The target is a PRD domain-containing protein from Bacillaceae, or possibly one domain of it: MTTIKERLDILKAGDVISSEASTIAEQAVQRLSSQTQKPLPQNKVEMFVTHLASALTRISRRNSIDAPPGELISEIEKSDLLQVAKREISWIQSNWAEEIPQSEIAFLKIHYVSIFQEIKKEEI

The starting binder is a nanobody: QLQLVESGGGLVQAGGSMRLSCAASGTISRYELGWHRQAPGKQRELVAKILLGKPSYDDSVKGRFTISRDNTKNTVYLQMNSLKVEDTAVYYCAAADFSRGSFEYWGQGTQVTVSS

The two are predicted to dock like this:
Amino acid sequence: MTTIKERLDILKAGDVISSEASTIAEQAVQRLSSQTQKPLPQNKVEMFVTHLASALTRISRRNSIDAPPGELISEIEKSDLLQVAKREISWIQSNWAEEIPQSEIAFLKIHYVSIFQEIKKEEI
Amino acid sequence: QLQLVESGGGLVQAGGSMRLSCAASGTISRYELGWHRQAPGKQRELVAKILLGKPSYDDSVKGRFTISRDNTKNTVYLQMNSLKVEDTAVYYCAAADFSRGSFEYWGQGTQVTVSS
């Protein structure tokens, strides 16, 4: 299976993502790795890193997407993992020049909550 | 809305070969493409995927199966060699839009049956 760095390099070479987005996405994964001693859930991290890098590239190219379904947003907003997700998203925003739209923030919350849920489940 | 239609499945003897095709209704160049399979009574599992031009495989098929894509024909293929009875399953073509990062588009599936 392809590593996260290899995946980002492939997407960058294909001009799917910018070099700047690739750098931030890789750093975001490194931050996740630092929060647990166990391997990260590979499939969830692949989905997250691809979406994050694509989202940041869309923002810099002035493109946007529709928000996730309202029911999913409501579920995520009730999660006890929302605050750790918000912390990571704040870090991304602090390291990105353009404002991240609420539609993209909603997707990032979904990804982060899903990853943190899997990490917490494995620690039990 | 991308539509995917599989073809090429059927009955084959163990040790044989088969090639599956998946025709897409639109341009596939911005998608990661994959083949999944579901055997009776089992969960659907990833078999192979291809990110732009880079394939990756589940260990159970590595060296026997080859995924490829032809962007000019909007088609993805799965070449299956040295088939085993345990490869018997419904095979699904799938696509993940880079903008969303998850497999969202699925074909209806094609049956592959490997007889001993």
């Amino acid at each position: 299976m392809t590593t996260i760095k290899e995946r980002l390099d492939i997407l960058k070479a294909g001009d799917v993502i910018s070099s700047e987005a690739s750098t931030i996405a890789e750093q975001a994964v490194q931050r996740l790795s630092s929060q647990t001693q166990k391997p990260l859930p590979q499939n969830k991290v692949e989905m997250f890193v691809t979406h994050l890098a694509s989202a940041l590239t869309r923002i810099s190219r002035r493109n946007s997407i529709d928000a996730p379904p309202g029911e999913l947003i409501s579920e995520i907003e009730k999660s006890d993992l929302l605050q750790v997700a918000k912390r990571e998203i704040s870090w991304i925003q602090s390291n990105w020049a353009e404002e991240i739209p609420q539609s993209e923030i909603a997707f990032l919350k979904i990804h982060y909550v899903s990853i943190f849920q899997e990490i917490k489940k494995e620690e039990i | 809305q991308l539509q995917l239609v599989e073809s090429g499945g059927g009955l084959v003897q163990a040790g044989g070969s088969m090639r599956l095709s998946c025709a897409a209704s639109g341009t596939i160049s911005r998608y990661e493409l994959g083949w999944h399979r579901q055997a009776p009574g089992k969960q659907r599992e990833l078999v192979a995927k291809i990110l732009l031009g880079k394939p990756s495989y589940d260990d159970s098929v590595k060296g026997r199966f080859t995924i490829s894509r032809d962007n000019t024909k909007n088609t993805v293929y799965l070449q299956m060699n040295s088939l085993k009875v345990e490869d018997t399953a419904v095979y699904y073509c799938a696509a993940a839009d880079f903008s969303r990062g998850s497999f969202e588009y699925w074909g209806q599936g094609t049956q592959v049956t490997v007889s001993s």

Residues are numbered sequentially along each chain, not by an antibody scheme. All structures and effects on binding here are a prediction model's best guesses, and none has been measured.

The site is mostly helical. The binder's CDR1 and CDR2 loops face target Arg7, Glu46, the N-terminus and a hydrophobic patch of Ile10, Leu11 and Val16. CDR3 reaches from that patch toward target Met47, His51, Ser54 and Arg58. The starting nanobody is the first baseline, and each candidate is built on, and compared with, the best design so far.

What does Lys49→Tyr + Arg100→Ile do? Binder Lys49 forms a salt bridge with target Glu46 while lying near the like charge of target Arg7, and the backbone of binder Arg100 hydrogen-bonds to target His51. The pair is predicted to be very harmful, leaving no reliable placement on the target. Losing the salt bridge is a plausible cause, though the two mutations cannot be separated.

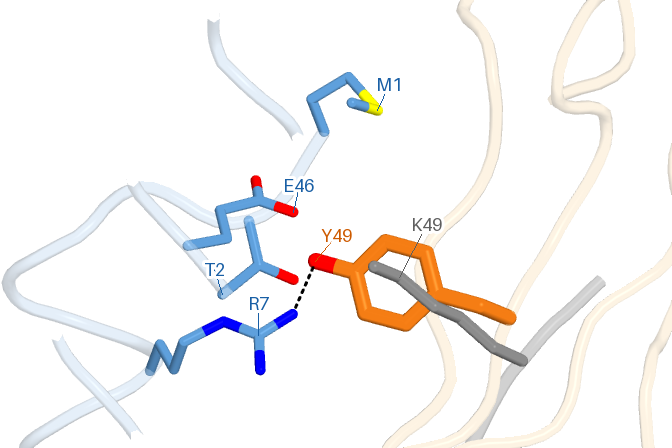
Lys49→Tyr is shown with the old side chain gray, the new one orange, and target Met1, Thr2, Arg7 and Glu46 blue. Each close-up shows one of several predicted models, with close polar atoms joined by dashes; the discussion ignores those that don't recur across predictions.

How does Arg100→Thr fare alone, at the position whose backbone bonds to target His51? It is predicted to be helpful and becomes the baseline. The backbone bond persists, so this contact does not explain the gain. Shedding a long, positive side chain may suit a surface that already carries target Arg58.

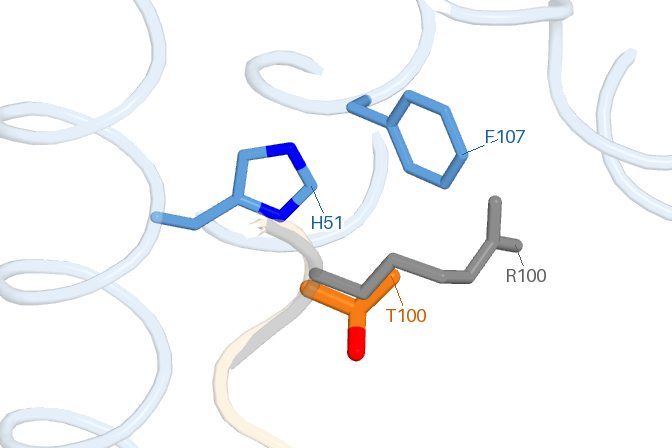
Arg100→Thr appears beside target His51 and Phe107.

What follows from Lys54→Met + Ser56→Trp + Ser99→Asp + Thr100→Leu? In this baseline, binder Lys54 rests on target Ile10, Ser56 grazes target Thr2, and the backbones of Ser99 and Thr100 bond to target His51. The candidate is predicted to be strongly deleterious. No dependable complex emerges, so the cause is unclear, although tryptophan may be too bulky beside the target's N-terminus.

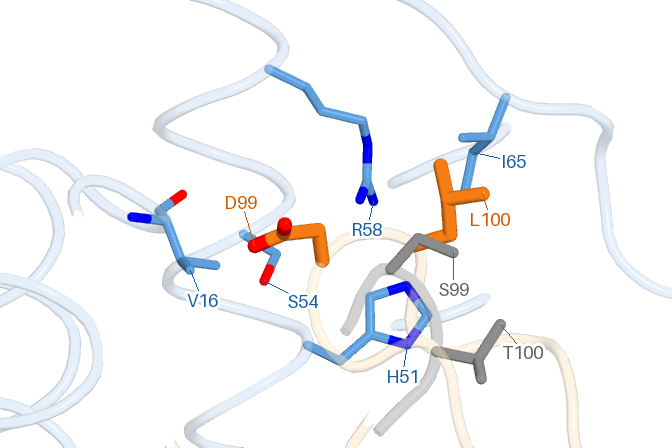
Ser99→Asp and Thr100→Leu are overlaid on the baseline pose near target His51, Ser54 and Arg58.

What if CDR3 takes Phe98→Val + Ser99→Tyr + Thr100→His + Ser102→Ile? Binder Phe98 covers target Leu11 and Val16 and bonds through its backbone to target Ser54. Binder Ser99 and Thr100 hold target His51, and Ser102 touches target Met47. The set is predicted to be harmful.

The nanobody shifts: Val98 only brushes the target, and binder Leu51 leaves target Ile10. Meanwhile Tyr99 leans on target Arg58, His100 meets target Phe107, and Ile102 reaches target Phe107 and Ile110. These gains may not repay the looser hold on the hydrophobic patch.

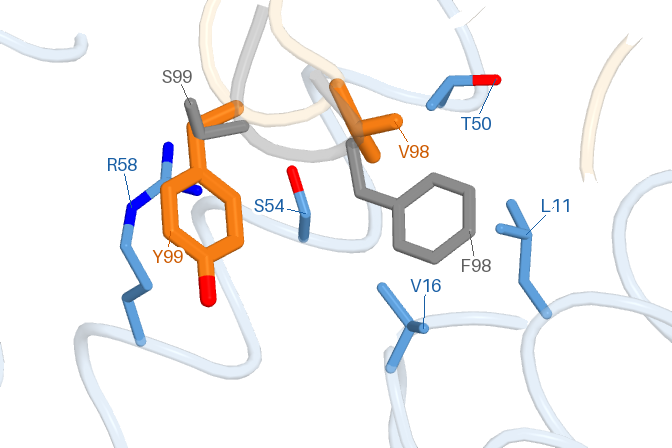
Ser99→Tyr and Phe98→Val are drawn with target Leu11, Val16, Thr50, Ser54 and Arg58.

How about Ser56→Asn + Tyr57→Phe + Asp58→Glu + Phe98→Ile? Binder Ser56 and Tyr57 skim target Thr2 and Met1, respectively, Asp58 has no lasting partner, and Phe98 lies against target Leu11 and Val16. This combination is predicted to be deleterious. Asn56 gains a hydrogen bond to target Thr2, but Ile98 keeps only target Val16, and binder Ser99 loses its bond to target His51. Isoleucine, like valine, branches close to the backbone, a shape that may fit position 98 poorly.

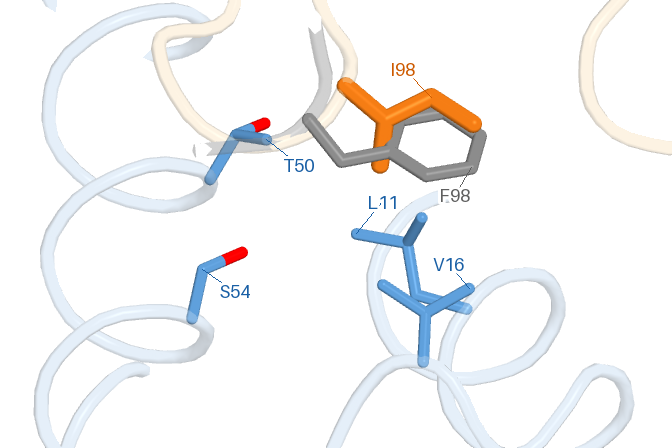
Phe98→Ile is seen among target Leu11, Val16, Thr50 and Ser54.

What comes of Lys49→Asp + Ser99→His? Binder Lys49 pairs with target Glu46, and the Ser99 backbone bonds to target His51. The mutations are predicted to be severely harmful, and the binding geometry becomes uncertain. Aspartate might seem suited to nearby target Arg7, but it would probably turn the attraction to target Glu46 into repulsion. The histidine may contribute too.

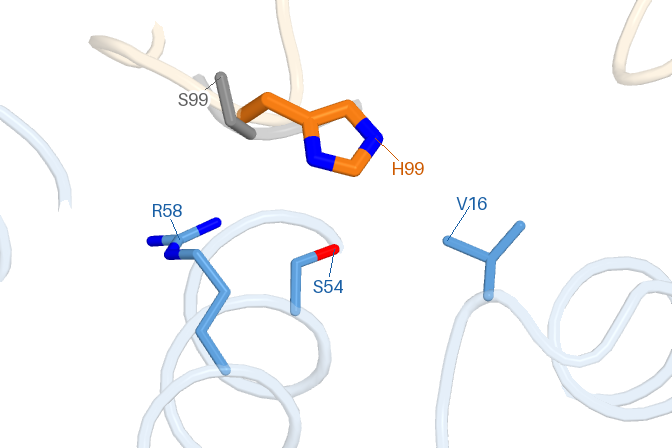
Ser99→His is shown near target Val16, Ser54 and Arg58.

What is the effect of Leu51→Asn, where the binder's leucine nestles against target Arg7, Ile10 and Leu11? This single mutation is predicted to be highly deleterious, with no trustworthy pose remaining. Asparagine is only somewhat smaller, but its amide needs hydrogen-bond partners, which a largely hydrocarbon surface probably cannot supply.

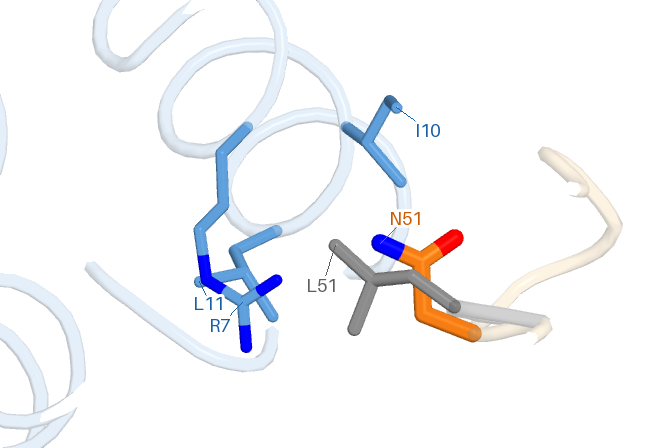
Leu51→Asn is overlaid on the baseline pose with target Arg7, Ile10 and Leu11.

Where does Glu32→Asp + Leu52→Phe + Asp58→Ser + Thr100→Asn lead? Binder Glu32 forms a salt bridge with target Arg7, Leu52 touches target Ile10, Asp58 makes no regular contact, and the Thr100 backbone bonds to target His51. The candidate is predicted to be very harmful and cannot be placed with confidence. A shorter acid might strain the bridge, or a phenyl ring might crowd the patch, but neither change is isolated.

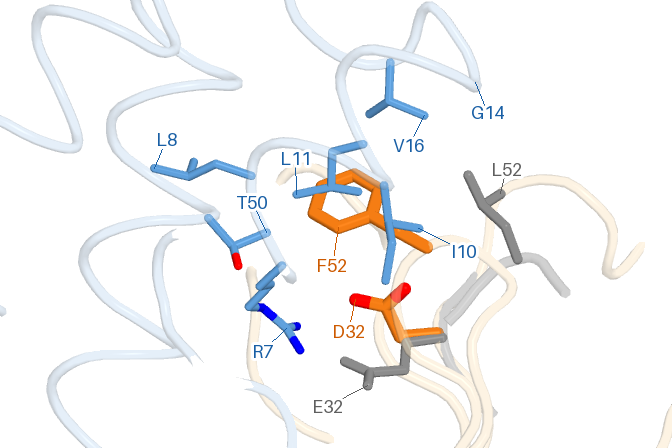
Leu52→Phe and Glu32→Asp are overlaid on the baseline pose near target Arg7, Ile10, Leu11 and Val16.

What happens with Asp58→Arg + Phe98→Leu + Ser102→Phe + Phe103→Tyr? Binder Asp58 and Phe103 lack stable contacts, Phe98 sits on target Leu11 and Val16, and Ser102 meets target Met47. Together the mutations are predicted to be strongly beneficial, and all four enter the baseline.

Phe102 now lies against target Leu72, Phe107 and Ile110, while binder Tyr103 and Thr100 also close around target Phe107. Leu98 touches target Leu11 and Thr50 and keeps the backbone bond to target Ser54. Binder Leu52 gains target Val16, and binder Arg58 just grazes target Met1. Covering a second hydrophobic patch probably outweighs the loss of the backbone bonds to target His51, though no single mutation can take the credit.

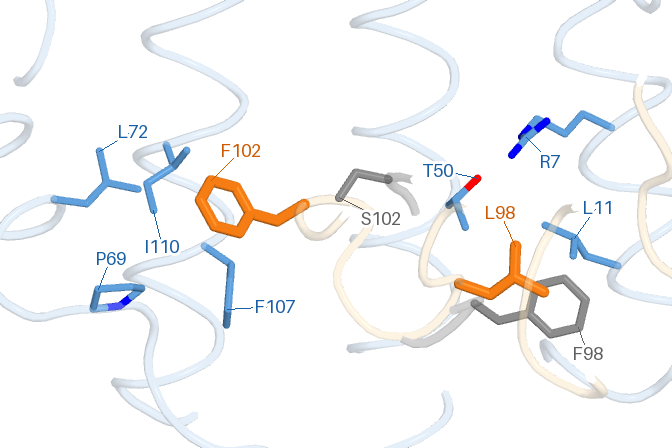
Phe98→Leu and Ser102→Phe appear with target Leu11, Thr50, Leu72, Phe107 and Ile110.

How does Leu98→Asp compare, replacing a side chain that touches target Leu11 and Thr50? It is predicted to be severely deleterious, and no convincing complex forms. The likely cost is stripping water from a charged group to set it against a mostly nonpolar surface.

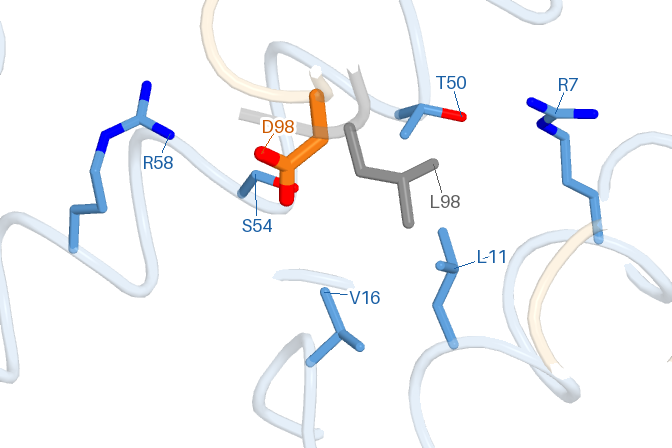
Leu98→Asp is drawn near target Leu11, Val16, Thr50 and Ser54.

And Leu51→Ile, which puts an isomer in the spot against target Arg7, Ile10 and Leu11? It is predicted to be very harmful. Ile51 keeps target Arg7 and Ile10 but loses Leu11, and farther away binder Tyr103 parts from target Phe107. Hydrophobicity alone seems insufficient here, since moving one methyl group changes the fit.

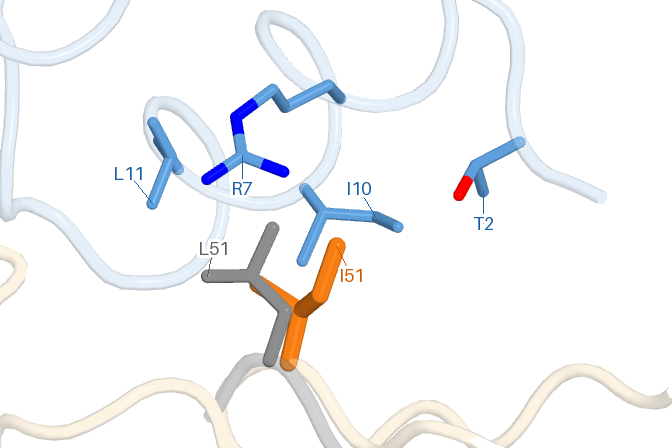
Leu51→Ile is shown beside target Thr2, Arg7, Ile10 and Leu11.

What results from Glu32→Asp + Arg58→Val + Leu98→Trp + Ser99→Asp? Binder Glu32 pairs with target Arg7, binder Arg58 skims target Met1, Leu98 meets target Leu11 and Thr50, and the Ser99 backbone bonds to target Arg58. The set is predicted to be neutral, so the baseline stays.

Trp98 covers target Leu11, Val16 and Thr50, and Asp99 adds a salt bridge to target Arg58 and a hydrogen bond to target Ser54. Asp32 keeps its bridge but lies near the negative target Glu46, while binder Arg30 comes close to the positive target Arg58. New attractions and repulsions may cancel. Both aspartates appear in earlier losing candidates, which shows why a group's outcome cannot be assigned to each member.

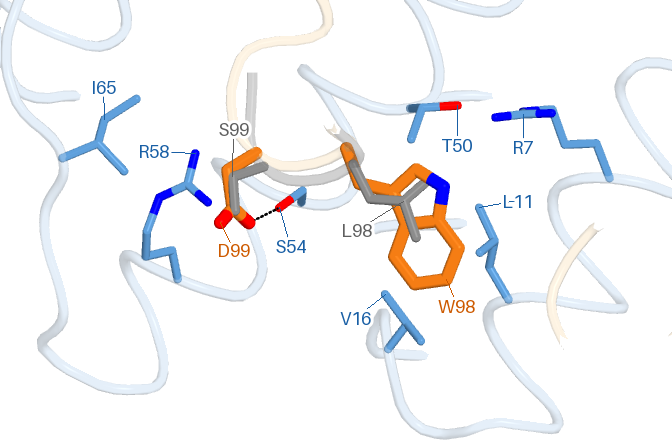
Leu98→Trp and Ser99→Asp are seen with target Leu11, Val16, Thr50, Ser54 and Arg58.

What does Ala96→Gly + Ser99→Leu bring? Binder Ala96 lightly touches target Met47, and Ser99 bonds through its backbone to target Arg58. The pair is predicted to be harmful. Gly96 loses the light contact, while Leu99 keeps the backbone bond without adding any packing. Glycine may loosen the loop, or leucine may be ill suited to this polar spot.

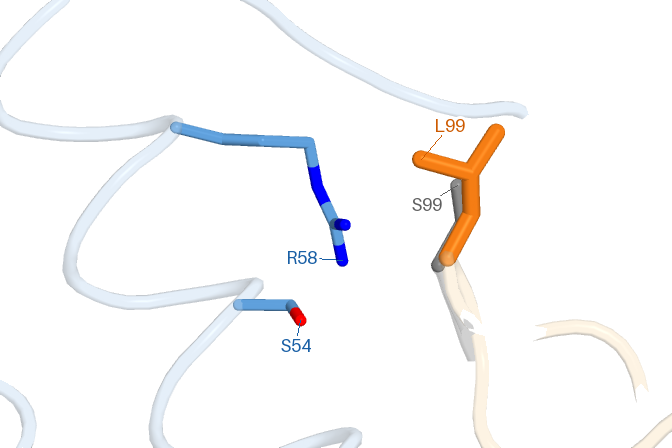
Ser99→Leu appears next to target Ser54 and Arg58.

How does Thr100→His turn out, when the threonine rests on target Phe107 and its backbone bonds to target His111? It is predicted to be deleterious. Histidine preserves both contacts, but its neighbours rearrange: binder Phe102 trades target Leu72 for His111, and binder Tyr103 trades target Phe107 for Met47. The ring may disturb how the loop settles on the second patch.

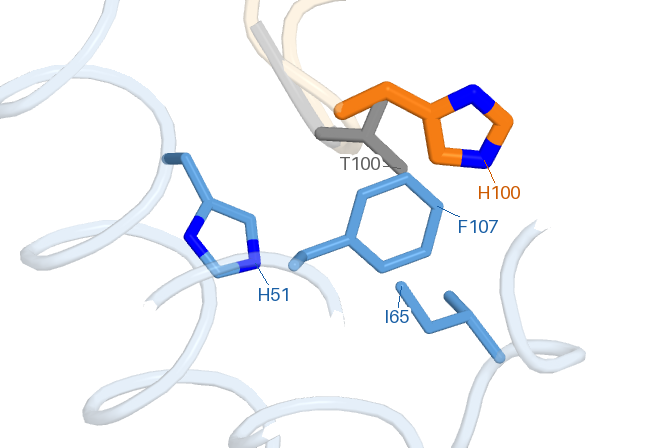
Thr100→His is drawn with target His51, Ile65 and Phe107.

What about Lys49→Tyr + Leu52→Gly + Ser99→Asp + Gly101→Glu? Binder Lys49 bridges to target Glu46, and Leu52 covers target Ile10, Leu11 and Val16. Binder Ser99 bonds to target Arg58, and Gly101 brushes target Met47, His51 and His111. The candidate is predicted to be highly harmful, with no reliable pose. It removes both a salt bridge and a hydrophobic side chain, and glutamate may not fit where glycine does, so several causes are possible.

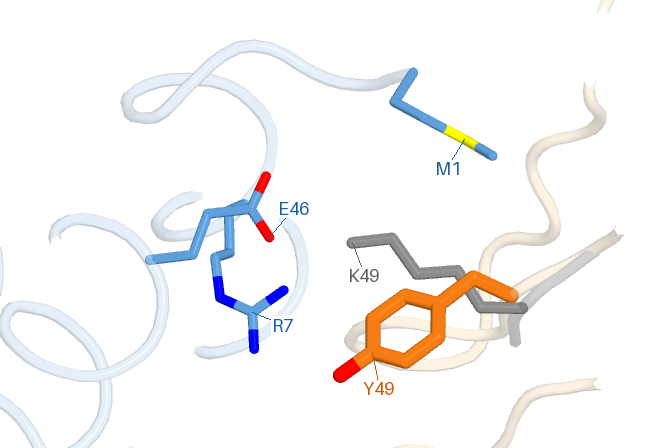
Lys49→Tyr is overlaid on the baseline pose near target Met1, Arg7 and Glu46.

What does Lys54→Val + Ser56→Asp change? Binder Lys54 leans on target Ile10, and Ser56 makes faint contact with target Met1. The pair is predicted to be beneficial and joins the baseline. Val54 keeps target Ile10, while Asp56 settles against target Met1 and hydrogen-bonds to both the backbone and side chain of target Thr2. Binder Leu46 loses target Met1. The new bonds probably secure the target's N-terminus, although valine's compact nonpolar surface may also help.

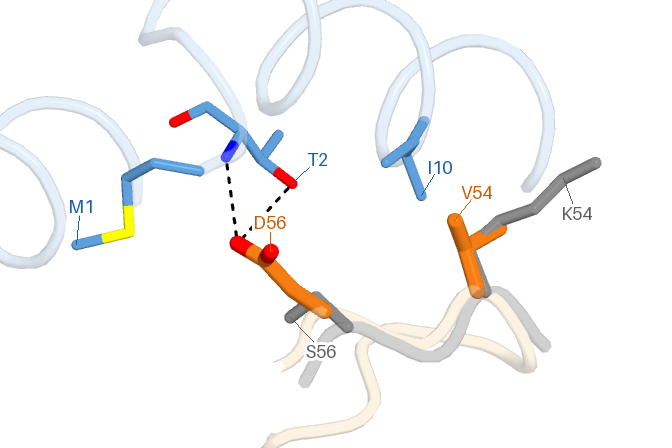
Ser56→Asp and Lys54→Val are shown with target Met1, Thr2 and Ile10.

How does Leu51→Met fare in the position touching target Arg7, Ile10 and Leu11? It is predicted to be harmful. Methionine keeps the same partners, so the contacts offer no explanation. Its more flexible chain may cost more to hold in place.

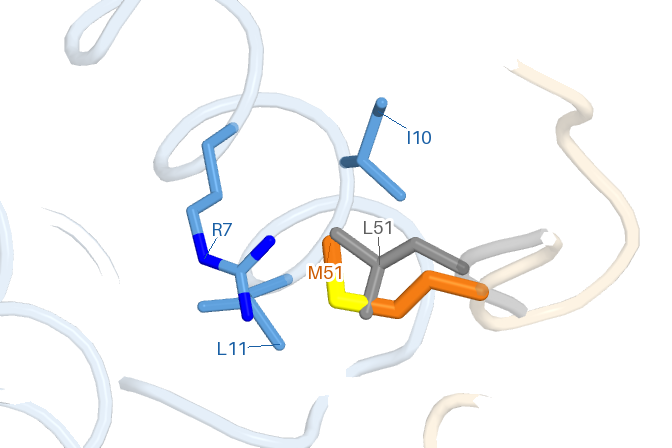
Leu51→Met is seen against target Arg7, Ile10 and Leu11.

The best design overall carries Lys54→Val + Ser56→Asp + Asp58→Arg + Phe98→Leu + Arg100→Thr + Ser102→Phe + Phe103→Tyr. It is predicted to be far better than the start, with a confidently modelled interface.

Its sequence is: QLQLVESGGGLVQAGGSMRLSCAASGTISRYELGWHRQAPGKQRELVAKILLGVPDYRDSVKGRFTISRDNTKNTVYLQMNSLKVEDTAVYYCAAADLSTGFYEYWGQGTQVTVSS

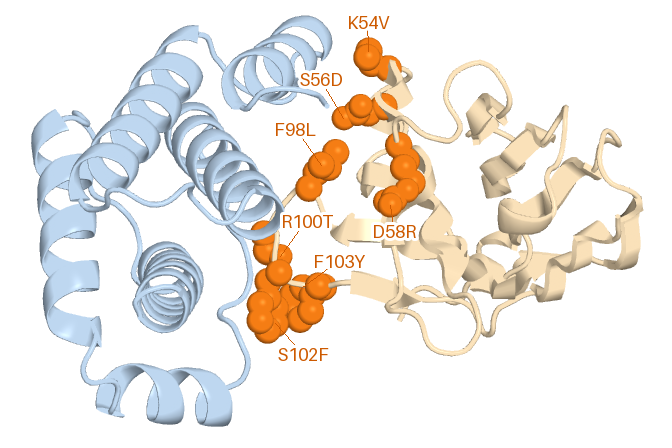
The whole complex shows the target in pale blue and the binder in pale orange, with side chains that differ from the start as orange spheres.

The predictions favor a binder that covers both hydrophobic patches of this target. Around target Ile10, Leu11 and Val16, they favor leucine at binder position 51 over asparagine, isoleucine or methionine, supported by binder Leu52 and Val54. Binder position 98 appears to want a sizeable hydrophobic side chain, either leucine or an aromatic one. On target Leu72, Phe107 and Ile110, the favored arrangement is the binder's aromatic Phe102 and Tyr103 beside a small Thr100.

Polar contacts frame these patches: binder Glu32 with target Arg7, binder Lys49 with target Glu46, binder Asp56 with target Thr2, and binder Ser99 with target Arg58. The predictions argue most directly against replacing binder Leu51, putting aspartate at 98, or having arginine or histidine at 100. Less certainly, because the evidence comes from combined mutations, they also disfavor giving up binder Lys49 or Leu52 and placing valine or isoleucine at 98.